The target is a DUF6197 family protein from Nonomuraea.

Target sequence: MATLDTAEIRRKTAELLRQRGWIRDDYLADSGTPTEGKLCMVEAIGQAAGLPPLSLVNGSRRVAMQNDPALHEQYQAVINTVIELATALGQPKTSIQTPMDWLLDWNDDTARTVDEVLAALEGQAV

Starting binder sequence: PDEDFEILFFKADDDGNALFIVRVGDEEFTIYFEYDKDEDEVLIEIYDENGNIVSFFVIDIPLEDQ

Folding the sequences together gives this model.
Amino acid sequence: MATLDTAEIRRKTAELLRQRGWIRDDYLADSGTPTEGKLCMVEAIGQAAGLPPLSLVNGSRRVAMQNDPALHEQYQAVINTVIELATALGQPKTSIQTPMDWLLDWNDDTARTVDEVLAALEGQAV
Amino acid sequence: PDEDFEILFFKADDDGNALFIVRVGDEEFTIYFEYDKDEDEVLIEIYDENGNIVSFFVIDIPLEDQ
Repeated sequence: MATLDTAEIRRKTAELLRQRGWIRDDYLADSGTPTEGKLCMVEAIGQAAGLPPLSLVNGSRRVAMQNDPALHEQYQAVINTVIELATALGQPKTSIQTPMDWLLDWNDDTARTVDEVLAALEGQAV
Repeated sequence: PDEDFEILFFKADDDGNALFIVRVGDEEFTIYFEYDKDEDEVLIEIYDENGNIVSFFVIDIPLEDQ
């Protein structure tokens, strides 16, 4: 596992969601620690890729990841994974939202069960 | 005739967000403008046609009405 590919990140994300639980309308549940609470699909992708918890919650932190030589590759792998998933789930090429914001909205407003999120991550039709 | 730059698609919303899809030579780029109302800033994200991040930065919006 020297390279961060999207398939491996997607498998790890599914494992995180199965172990910790899935949440809507928040990145991470308030459970006292960032490694034990429920997480949304996007936060799980970030943690599966090796980013610190809550690295994706705003533009400032995303710019910091892009510019940090220690985290830049993990951040690009997260972006590639998010684009792949949003495309597969039907994001139009002409959507005004970034792939990350579109996928967040899908997690919060369209997905109804964790099984739908897991199916998307594992390449199954949803 | 082409000047090496062409806007293939443009869309904007009422919240100050915009999307451009452009061609520069043989390459296509997607450019997102994301307005942060609370900070009066625009986050700009540029992706190549393979999804790689080309550029990612923030610019401040000048306040003219105050």

All structures and outcomes here are model predictions, and none has been tested by experiment.

## Variant 1

Which direction does predicted binding move with A12M/A18P/F56L?

Result: Downward, so the starting design remains the running best.

Originally, binder Ala12 and Ala18 graze target Ile96, while binder Phe56 rests against the target's helical Arg62, Val63, Gln66 and Tyr75. The variant cannot be placed reliably on the target, so its contacts are unknown. Proline lacks the backbone NH used in strand pairing and may disturb the second strand, but no mutation is tested alone.

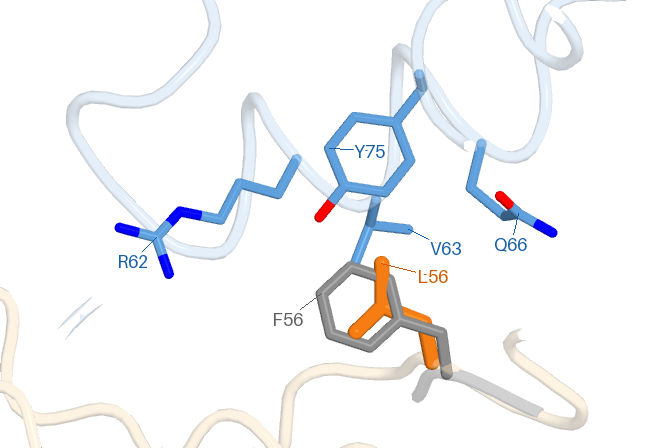
F56L beside target Arg62, Val63, Gln66 and Tyr75, with the old side chain gray, the new one orange and target residues blue. Throughout, dashed lines are the polar contacts of just the one model drawn; the discussion ignores those that don't recur across predictions.

## Variant 2

Is E28I/E34R/E45R predicted to make a better, worse or equivalent binder?

Result: A worse binder.

In the running best, binder Glu28 forms a salt bridge with target Lys93. Binder Glu34 lies against target Thr98, near the like-charged Asp101, and binder Glu45 brushes Thr98. Again no dependable complex emerges. Isoleucine cannot keep the salt bridge, and the sheet becomes much less negative; either could contribute.

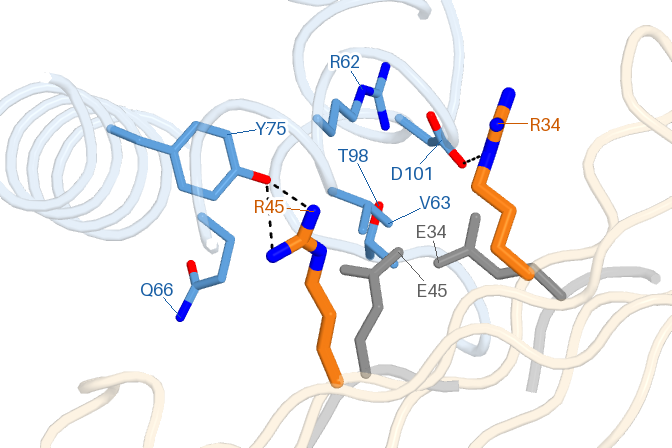
E34R and E45R with target Arg62, Thr98, Asp101 and nearby residues.

## Variant 3

Were the binder to carry Y47R, how would it be expected to fare?

Result: Likely worse than the running best.

Binder Tyr47, on the fourth strand, covers Ile79 and Ile83 of a target helix. With arginine, the binder's position becomes uncertain. This lone mutation suggests that the greasy patch wants a hydrophobic partner and offers little to a charged one.

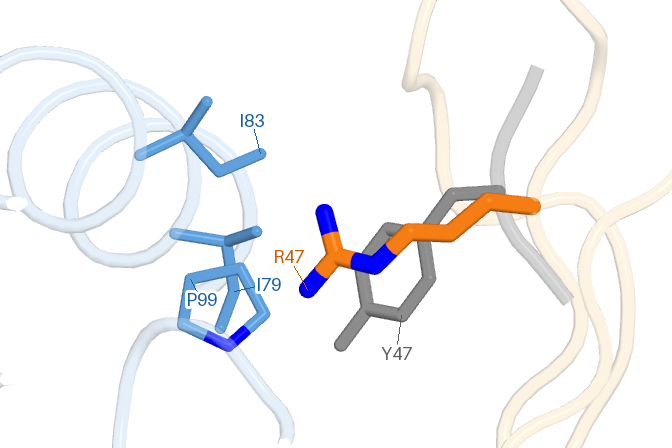
Y47R with target Ile79, Ile83 and Pro99.

## Variant 4

Is L43F predicted to hurt binding to the target?

Result: No, it helps, and the variant becomes the running best.

Binder Leu43, also on the fourth strand, only just reaches target Gly59 and Val63. Phenylalanine settles against Gly59, Ser60 and Val63, although binder Ile21 loses touch with target Lys93. Glycine leaves room on a helix surface, and the broad ring probably fills space that leucine leaves open.

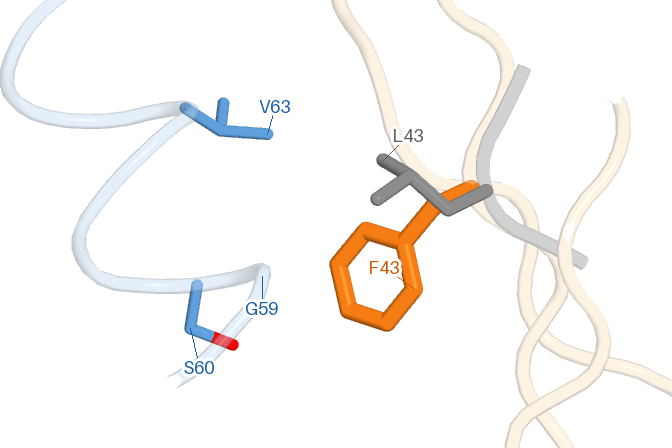
L43F with target Gly59, Ser60 and Val63.

## Variant 5

Is the F9L/L19V/F57K variant predicted to bind more tightly than the running best?

Result: No; computed binding is weaker.

Binder Leu9 keeps Phe9's contact with target Thr94, but shortening binder Leu19 to valine gives up Thr94 and retains only Ile96. Binder Lys57 loses Phe57's faint touch on target Val63. Elsewhere, binder Val58 gains Val63, and binder Ile53 leaves target Gln66. Thinner hydrophobic cover is a plausible cause, though the mutations cannot be separated.

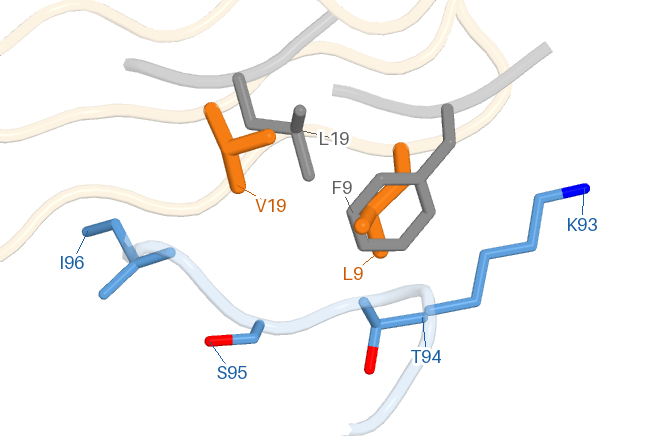
L19V and F9L beside target Lys93, Thr94, Ser95 and Ile96.

## Variant 6

Would A18V/E34K be a stronger or a weaker candidate in the predictions?

Result: Neither; it seems equivalent and is not kept.

Binder Val18 grazes target Ile96 just as alanine does. Binder Lys34 turns a repulsion with target Asp101 into a salt bridge, but leaves Thr98 and approaches the positive Arg62. Binder Lys11 gains target Ile96, while binder Tyr47 loses Ile79. With both charges nearby on the target, the reversal may simply trade one repulsion for another.

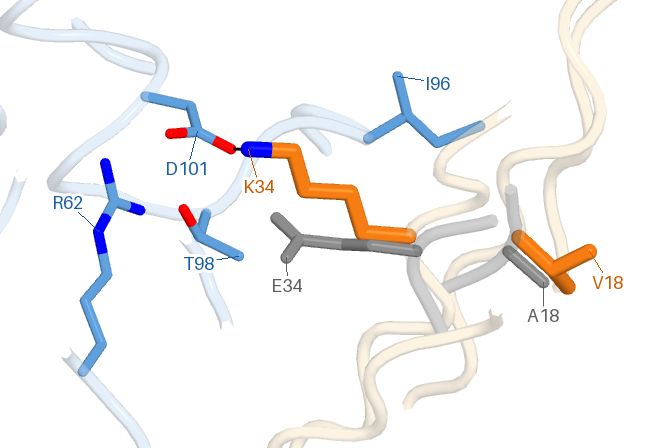
E34K and A18V with target Arg62, Ile96, Thr98 and Asp101.

## Variant 7

Which way does predicted binding move with P1S/I53L?

Result: Upward, and both mutations join the running best.

Binder residue 1 makes no lasting target contact in either form. In a binder loop, Ile53 touches target Gln66 and Gln76, whereas Leu53 touches Gln66, Tyr75 and Ile79; the backbone hydrogen bond to Gln76 survives. Binder Tyr47 lets go of Ile79. Leucine branches farther from the backbone and may fit this hydrophobic spot better, although P1S is not ruled out.

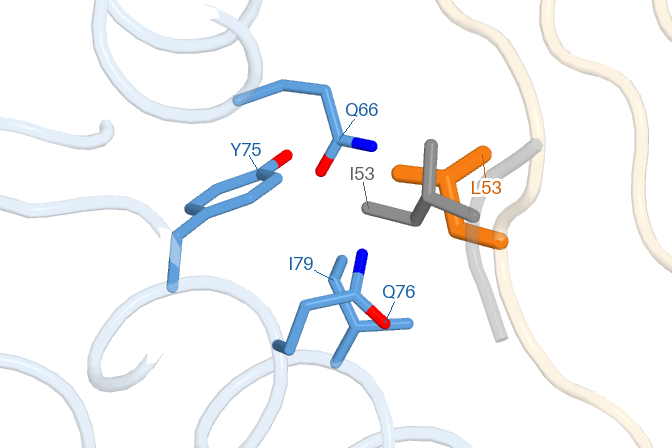
I53L among target Gln66, Tyr75, Gln76 and Ile79.

## Variant 8

Does F9Y/Y47I give a better, worse or equivalent binder in the model?

Result: A better binder, which becomes the running best.

Binder Tyr9 stays against target Thr94. Binder Ile47 keeps Tyr47's hold on target Ile83 and adds Pro99, consistent with a hydrophobic preference there. Binder Lys11 now hydrogen-bonds to the backbone of target Thr94, and binder Asn52 rests on and hydrogen-bonds to target Asn80. Binder Glu34 and Leu53 release target Thr98 and Gln66, respectively. The gain may reflect a broader reseating, and neither mutation can claim it alone.

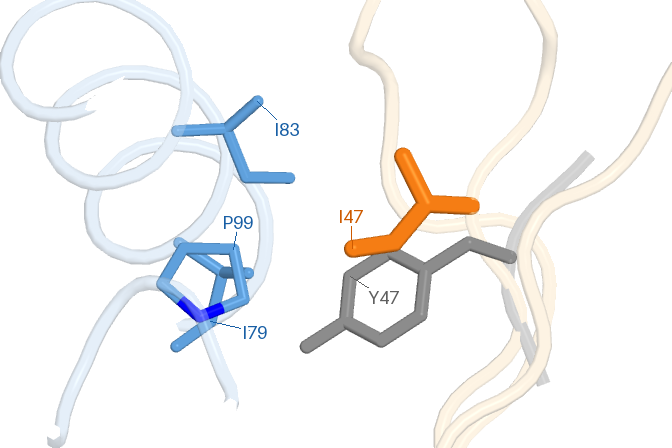
Y47I beside target Ile79, Ile83 and Pro99.

## Variant 9

If the binder carried A12S/V58I/P62K, how would it be expected to fare?

Result: Likely far worse than the running best.

Binder Ser12 skims target Ile96 as alanine does, binder Ile58 keeps Val58's contact with target Val63, and binder residue 62 has no stable contact before or after. Binder Asn52 no longer nestles against target Asn80. These small changes do not explain so large a drop.

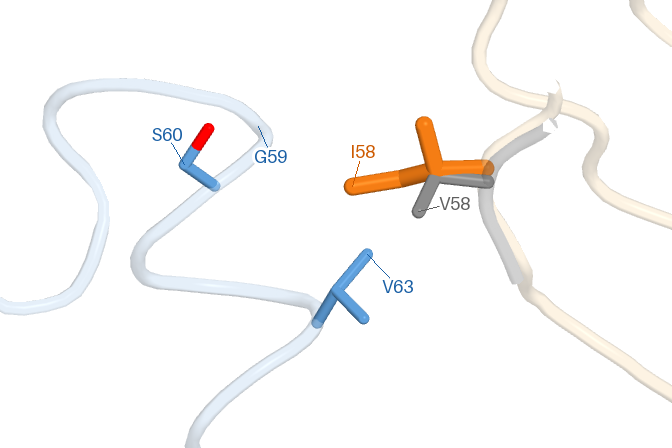
V58I with target Gly59, Ser60 and Val63.

## Variant 10

Does E45Y/V58I hurt predicted binding?

Result: Yes, it suffers badly.

Binder Glu45, on the fourth strand, lightly touches target Ile79, Thr98 and Pro99. Tyrosine leans on Thr98 and hydrogen-bonds to target Arg62, while binder Ile58 stays on Val63. However, binder Lys11 loses its bond to target Thr94, binder Ile47 leaves Pro99, and binder Asn52 loosens from Asn80. The bulky ring may win local contacts by displacing others, though V58I could share responsibility.

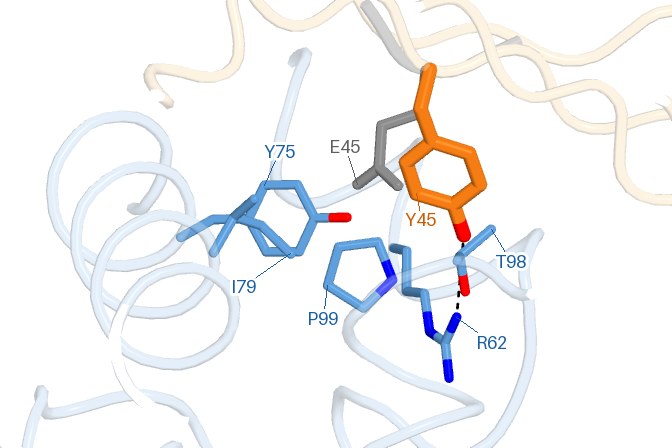
E45Y among target Arg62, Tyr75, Ile79, Thr98 and Pro99.

## Variant 11

Is the A12D variant expected to bind more tightly than the running best?

Result: No, predicted binding is essentially unchanged, and alanine stays.

On the binder's first strand, alanine and aspartate both make only glancing contact with target Ile96. That even a charge is tolerated suggests this side chain lies at the margin of the interface.

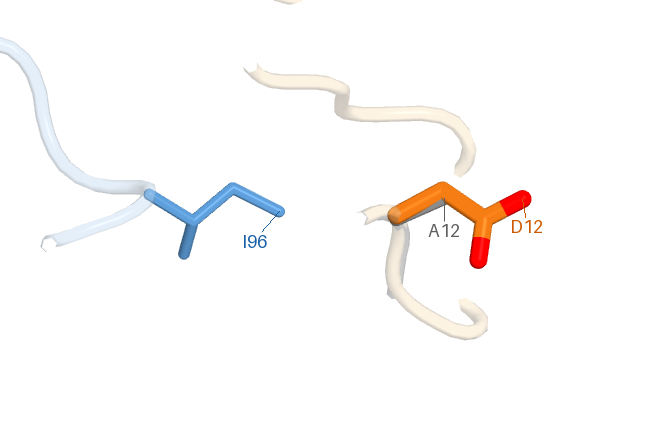
A12D near target Ile96.

## Variant 12

Would A12S/V24I be a stronger or a weaker candidate, as modelled?

Result: Neither, it seems; the running best stands.

Binder Ser12 keeps the marginal contact with target Ile96, and residue 24, on the binder's second strand, does not engage the target as valine or isoleucine. This makes A12S an unlikely sole cause of the drop in variant 9.

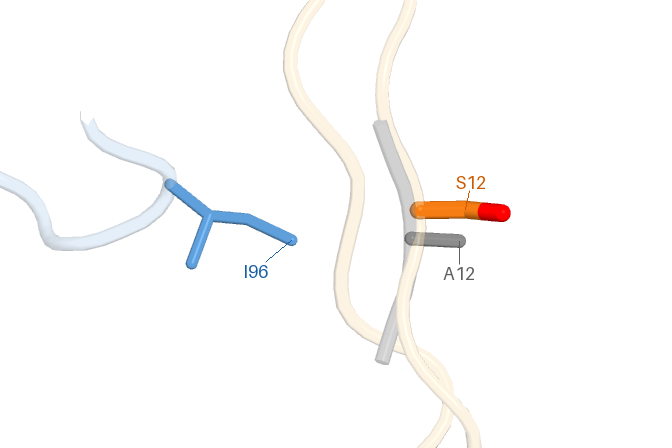
A12S near target Ile96.

## Variant 13

In which direction does L19Y/G51L/F56Q move predicted binding?

Result: Sharply downward.

Binder Tyr19 adds target Ser95 to Leu19's contacts with Thr94 and Ile96. Binder Leu51 presses on target Ile83, which glycine only grazes. Binder Gln56 gives up Phe56's contacts with target Arg62 and Val63, keeps Gln66 and Tyr75, and hydrogen-bonds to Tyr75.

Binder Glu41 and Glu45 gain target Ser60 and Thr98, respectively, but binder Lys11 loses Thr94 and Ile96, and binder Asn52 loses its bond to Asn80. Added bulk at 19 or 51 may unsettle these neighbors, though no cause is isolated.

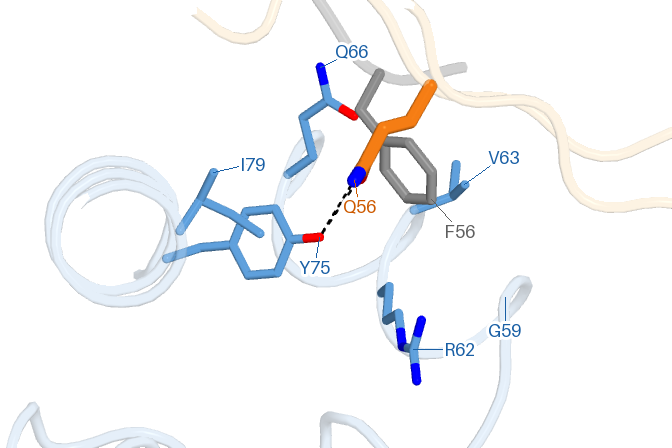
F56Q with target Arg62, Val63, Gln66, Tyr75 and nearby residues.

## Variant 14

Is a binder with G51M predicted to be better, worse or equivalent?

Result: Much worse.

Binder Gly51 sits in a loop, brushing target Asn80 and Ile83. Methionine reaches Ile83 and Thr87, so lost contacts do not explain the outcome. Glycine allows backbone angles that other residues resist, and the loop may need that freedom, which would also fit G51L in variant 13.

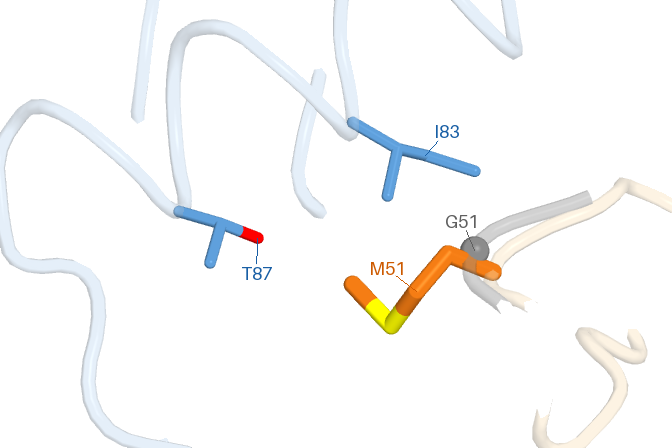
G51M beside target Ile83 and Thr87.

## Variant 15

Were the binder to carry Y32N, how would it compare in the predictions?

Result: Likely far worse than the running best.

Binder Tyr32, on the third strand, lies along target Ile96, Gln97, Thr98 and Pro99. With asparagine, no trustworthy arrangement of the complex is found. The small amide probably cannot replace a flat ring against this stretch.

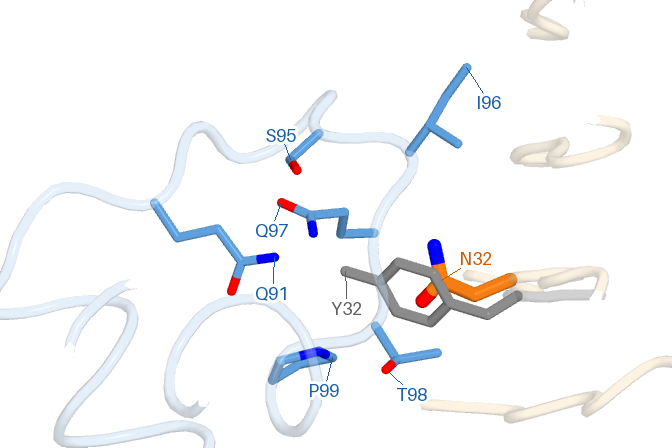
Y32N with target Ile96, Gln97, Thr98, Pro99 and nearby residues.

## Variant 16

Is D2S expected to hurt binding?

Result: No, it is essentially neutral, and it is not carried forward.

Residue 2, at the binder's N-terminus, has no persistent target contact as aspartate or serine. Its charge therefore appears to matter little.

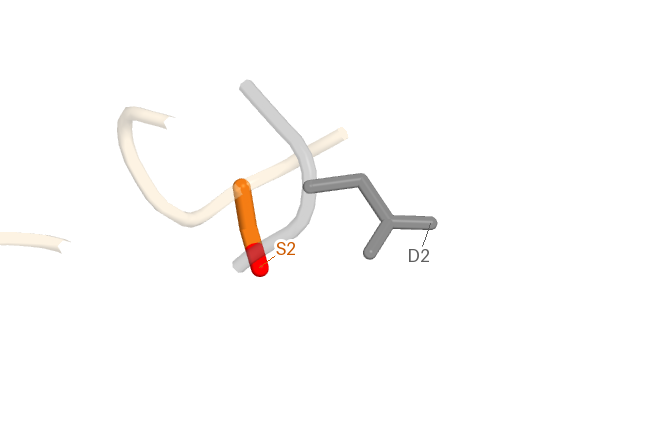
D2S, with the old binder laid onto the new pose and no target residue close enough to draw.

## Variant 17

Does the E41D variant bind more tightly than the running best in the model?

Result: No; predicted binding is weaker.

Binder Glu41, on the fourth strand, just reaches target Ser60. Aspartate has the same charge but is a carbon shorter, and the contact vanishes. Binder Lys11 also loses its bond to target Thr94, and binder Asn52 loosens from Asn80. Reach seems to matter here.

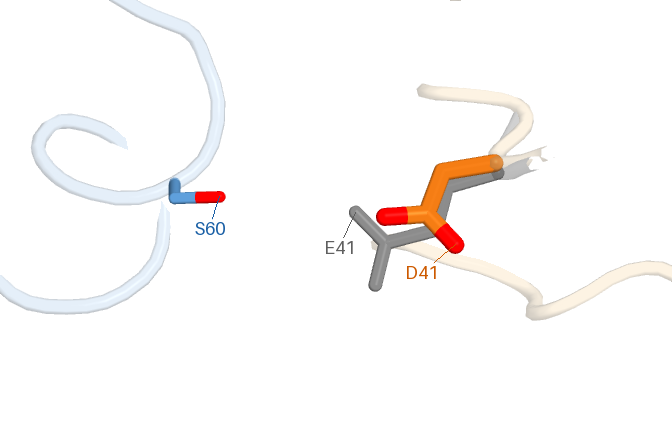
E41D beside target Ser60.

## Variant 18

Would A12S/Y32H/F56D be a stronger or a weaker predicted candidate?

Result: Stronger, it seems, and all three mutations enter the running best.

Binder Ser12 still only skims target Ile96. Binder His32 keeps Tyr32's contact with target Thr98 and Pro99 and hydrogen-bonds to the backbone of Ile96 and Gln97. Unlike asparagine, it offers a flat ring along with its polar atoms.

Binder Asp56 leaves target Arg62 and Val63, stays against Gln66 and Tyr75, and hydrogen-bonds to Tyr75. Binder Glu41 bonds to target Ser60, binder Phe43 gains Arg62, and binder Val58 shifts from Val63 to Gly59. The gain probably comes from position 32, 56 or both. Gln56 makes similar contacts in the much poorer variant 13, so the Tyr75 bond is no guarantee.

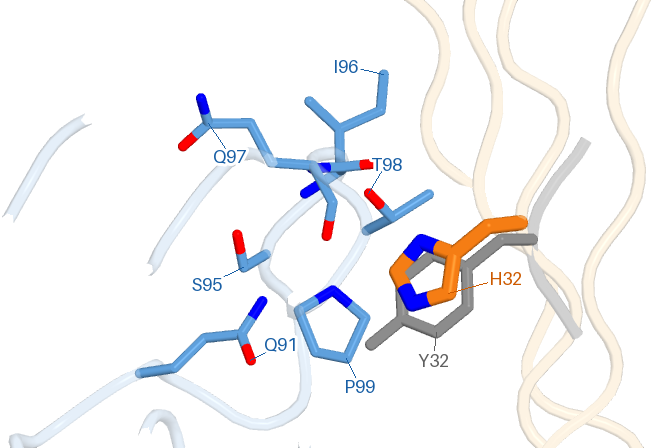
Y32H with target Ile96, Gln97, Thr98, Pro99 and nearby residues.

## Variant 19

Which direction does predicted binding move with N52K/V58I?

Result: Nowhere; it stays about flat, and neither mutation is kept.

Binder Lys52 still touches target Asn80 but lacks Asn52's hydrogen bond. Binder Ile58 extends Val58's contact from target Gly59 to Ser60 and Val63. Binder Asp56 gains a bond to target Gln66, while binder Glu41 loses its bond to Ser60, so gains and losses may cancel. V58I is tolerated here, pointing suspicion at P62K and E45Y in variants 9 and 10, though the background has changed.

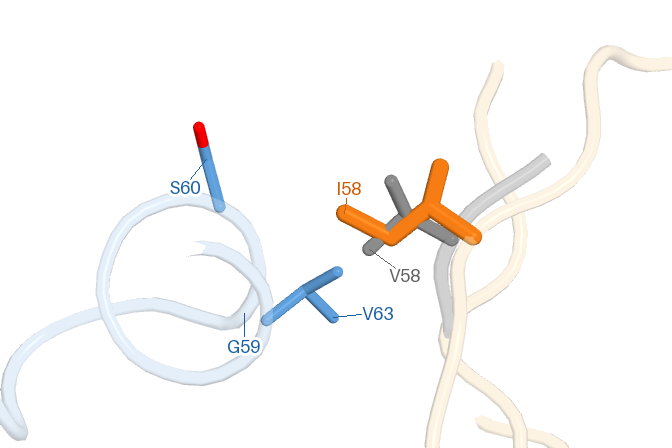
V58I near target Gly59, Ser60 and Val63.

## What the predictions favor

The best design overall is variant 18. It carries P1S/F9Y/A12S/Y32H/L43F/Y47I/I53L/F56D and is predicted to bind far better than the start, with a confidently modelled interface.

Final binder sequence: SDEDFEILYFKSDDDGNALFIVRVGDEEFTIHFEYDKDEDEVFIEIIDENGNLVSDFVIDIPLEDQ

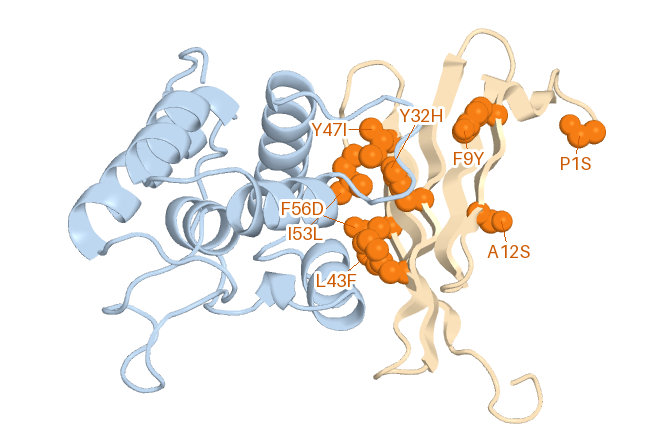
The whole final complex, with the target pale blue, the binder pale orange and side chains that differ from the start as orange spheres.

The predictions favor a binder whose sheet covers both the target's Lys93–Thr98 loop and the neighboring helices. Along the loop, binder Tyr9 and Leu19 cover Thr94, Leu19 also meets Ile96, Lys11 bonds to the Thr94 backbone, and Glu28 pairs with Lys93. Binder position 32 appears to need a ring, with histidine also able to bond to the target's backbone.

On the helices, the predictions favor an aromatic ring at binder position 43 over target Gly59 and Val63, and hydrophobic side chains at 47, against Ile83 and Pro99, and at 53, against Tyr75 and Ile79. Polar contacts complete the interface: binder Glu41 reaches target Ser60, Asn52 meets Asn80, and Asp56 bonds to Tyr75.

The clearest changes to avoid in the binder are arginine at 47, asparagine at 32, a shorter acid at 41 and a bulky replacement for Gly51. Large replacements at 45 and changes to Leu19 are also suspect, though tested only in combination. Positions 2 and 12 offer little with small polar residues. Above all, the predictions favor new contacts that leave the loop shapes and existing contacts largely intact.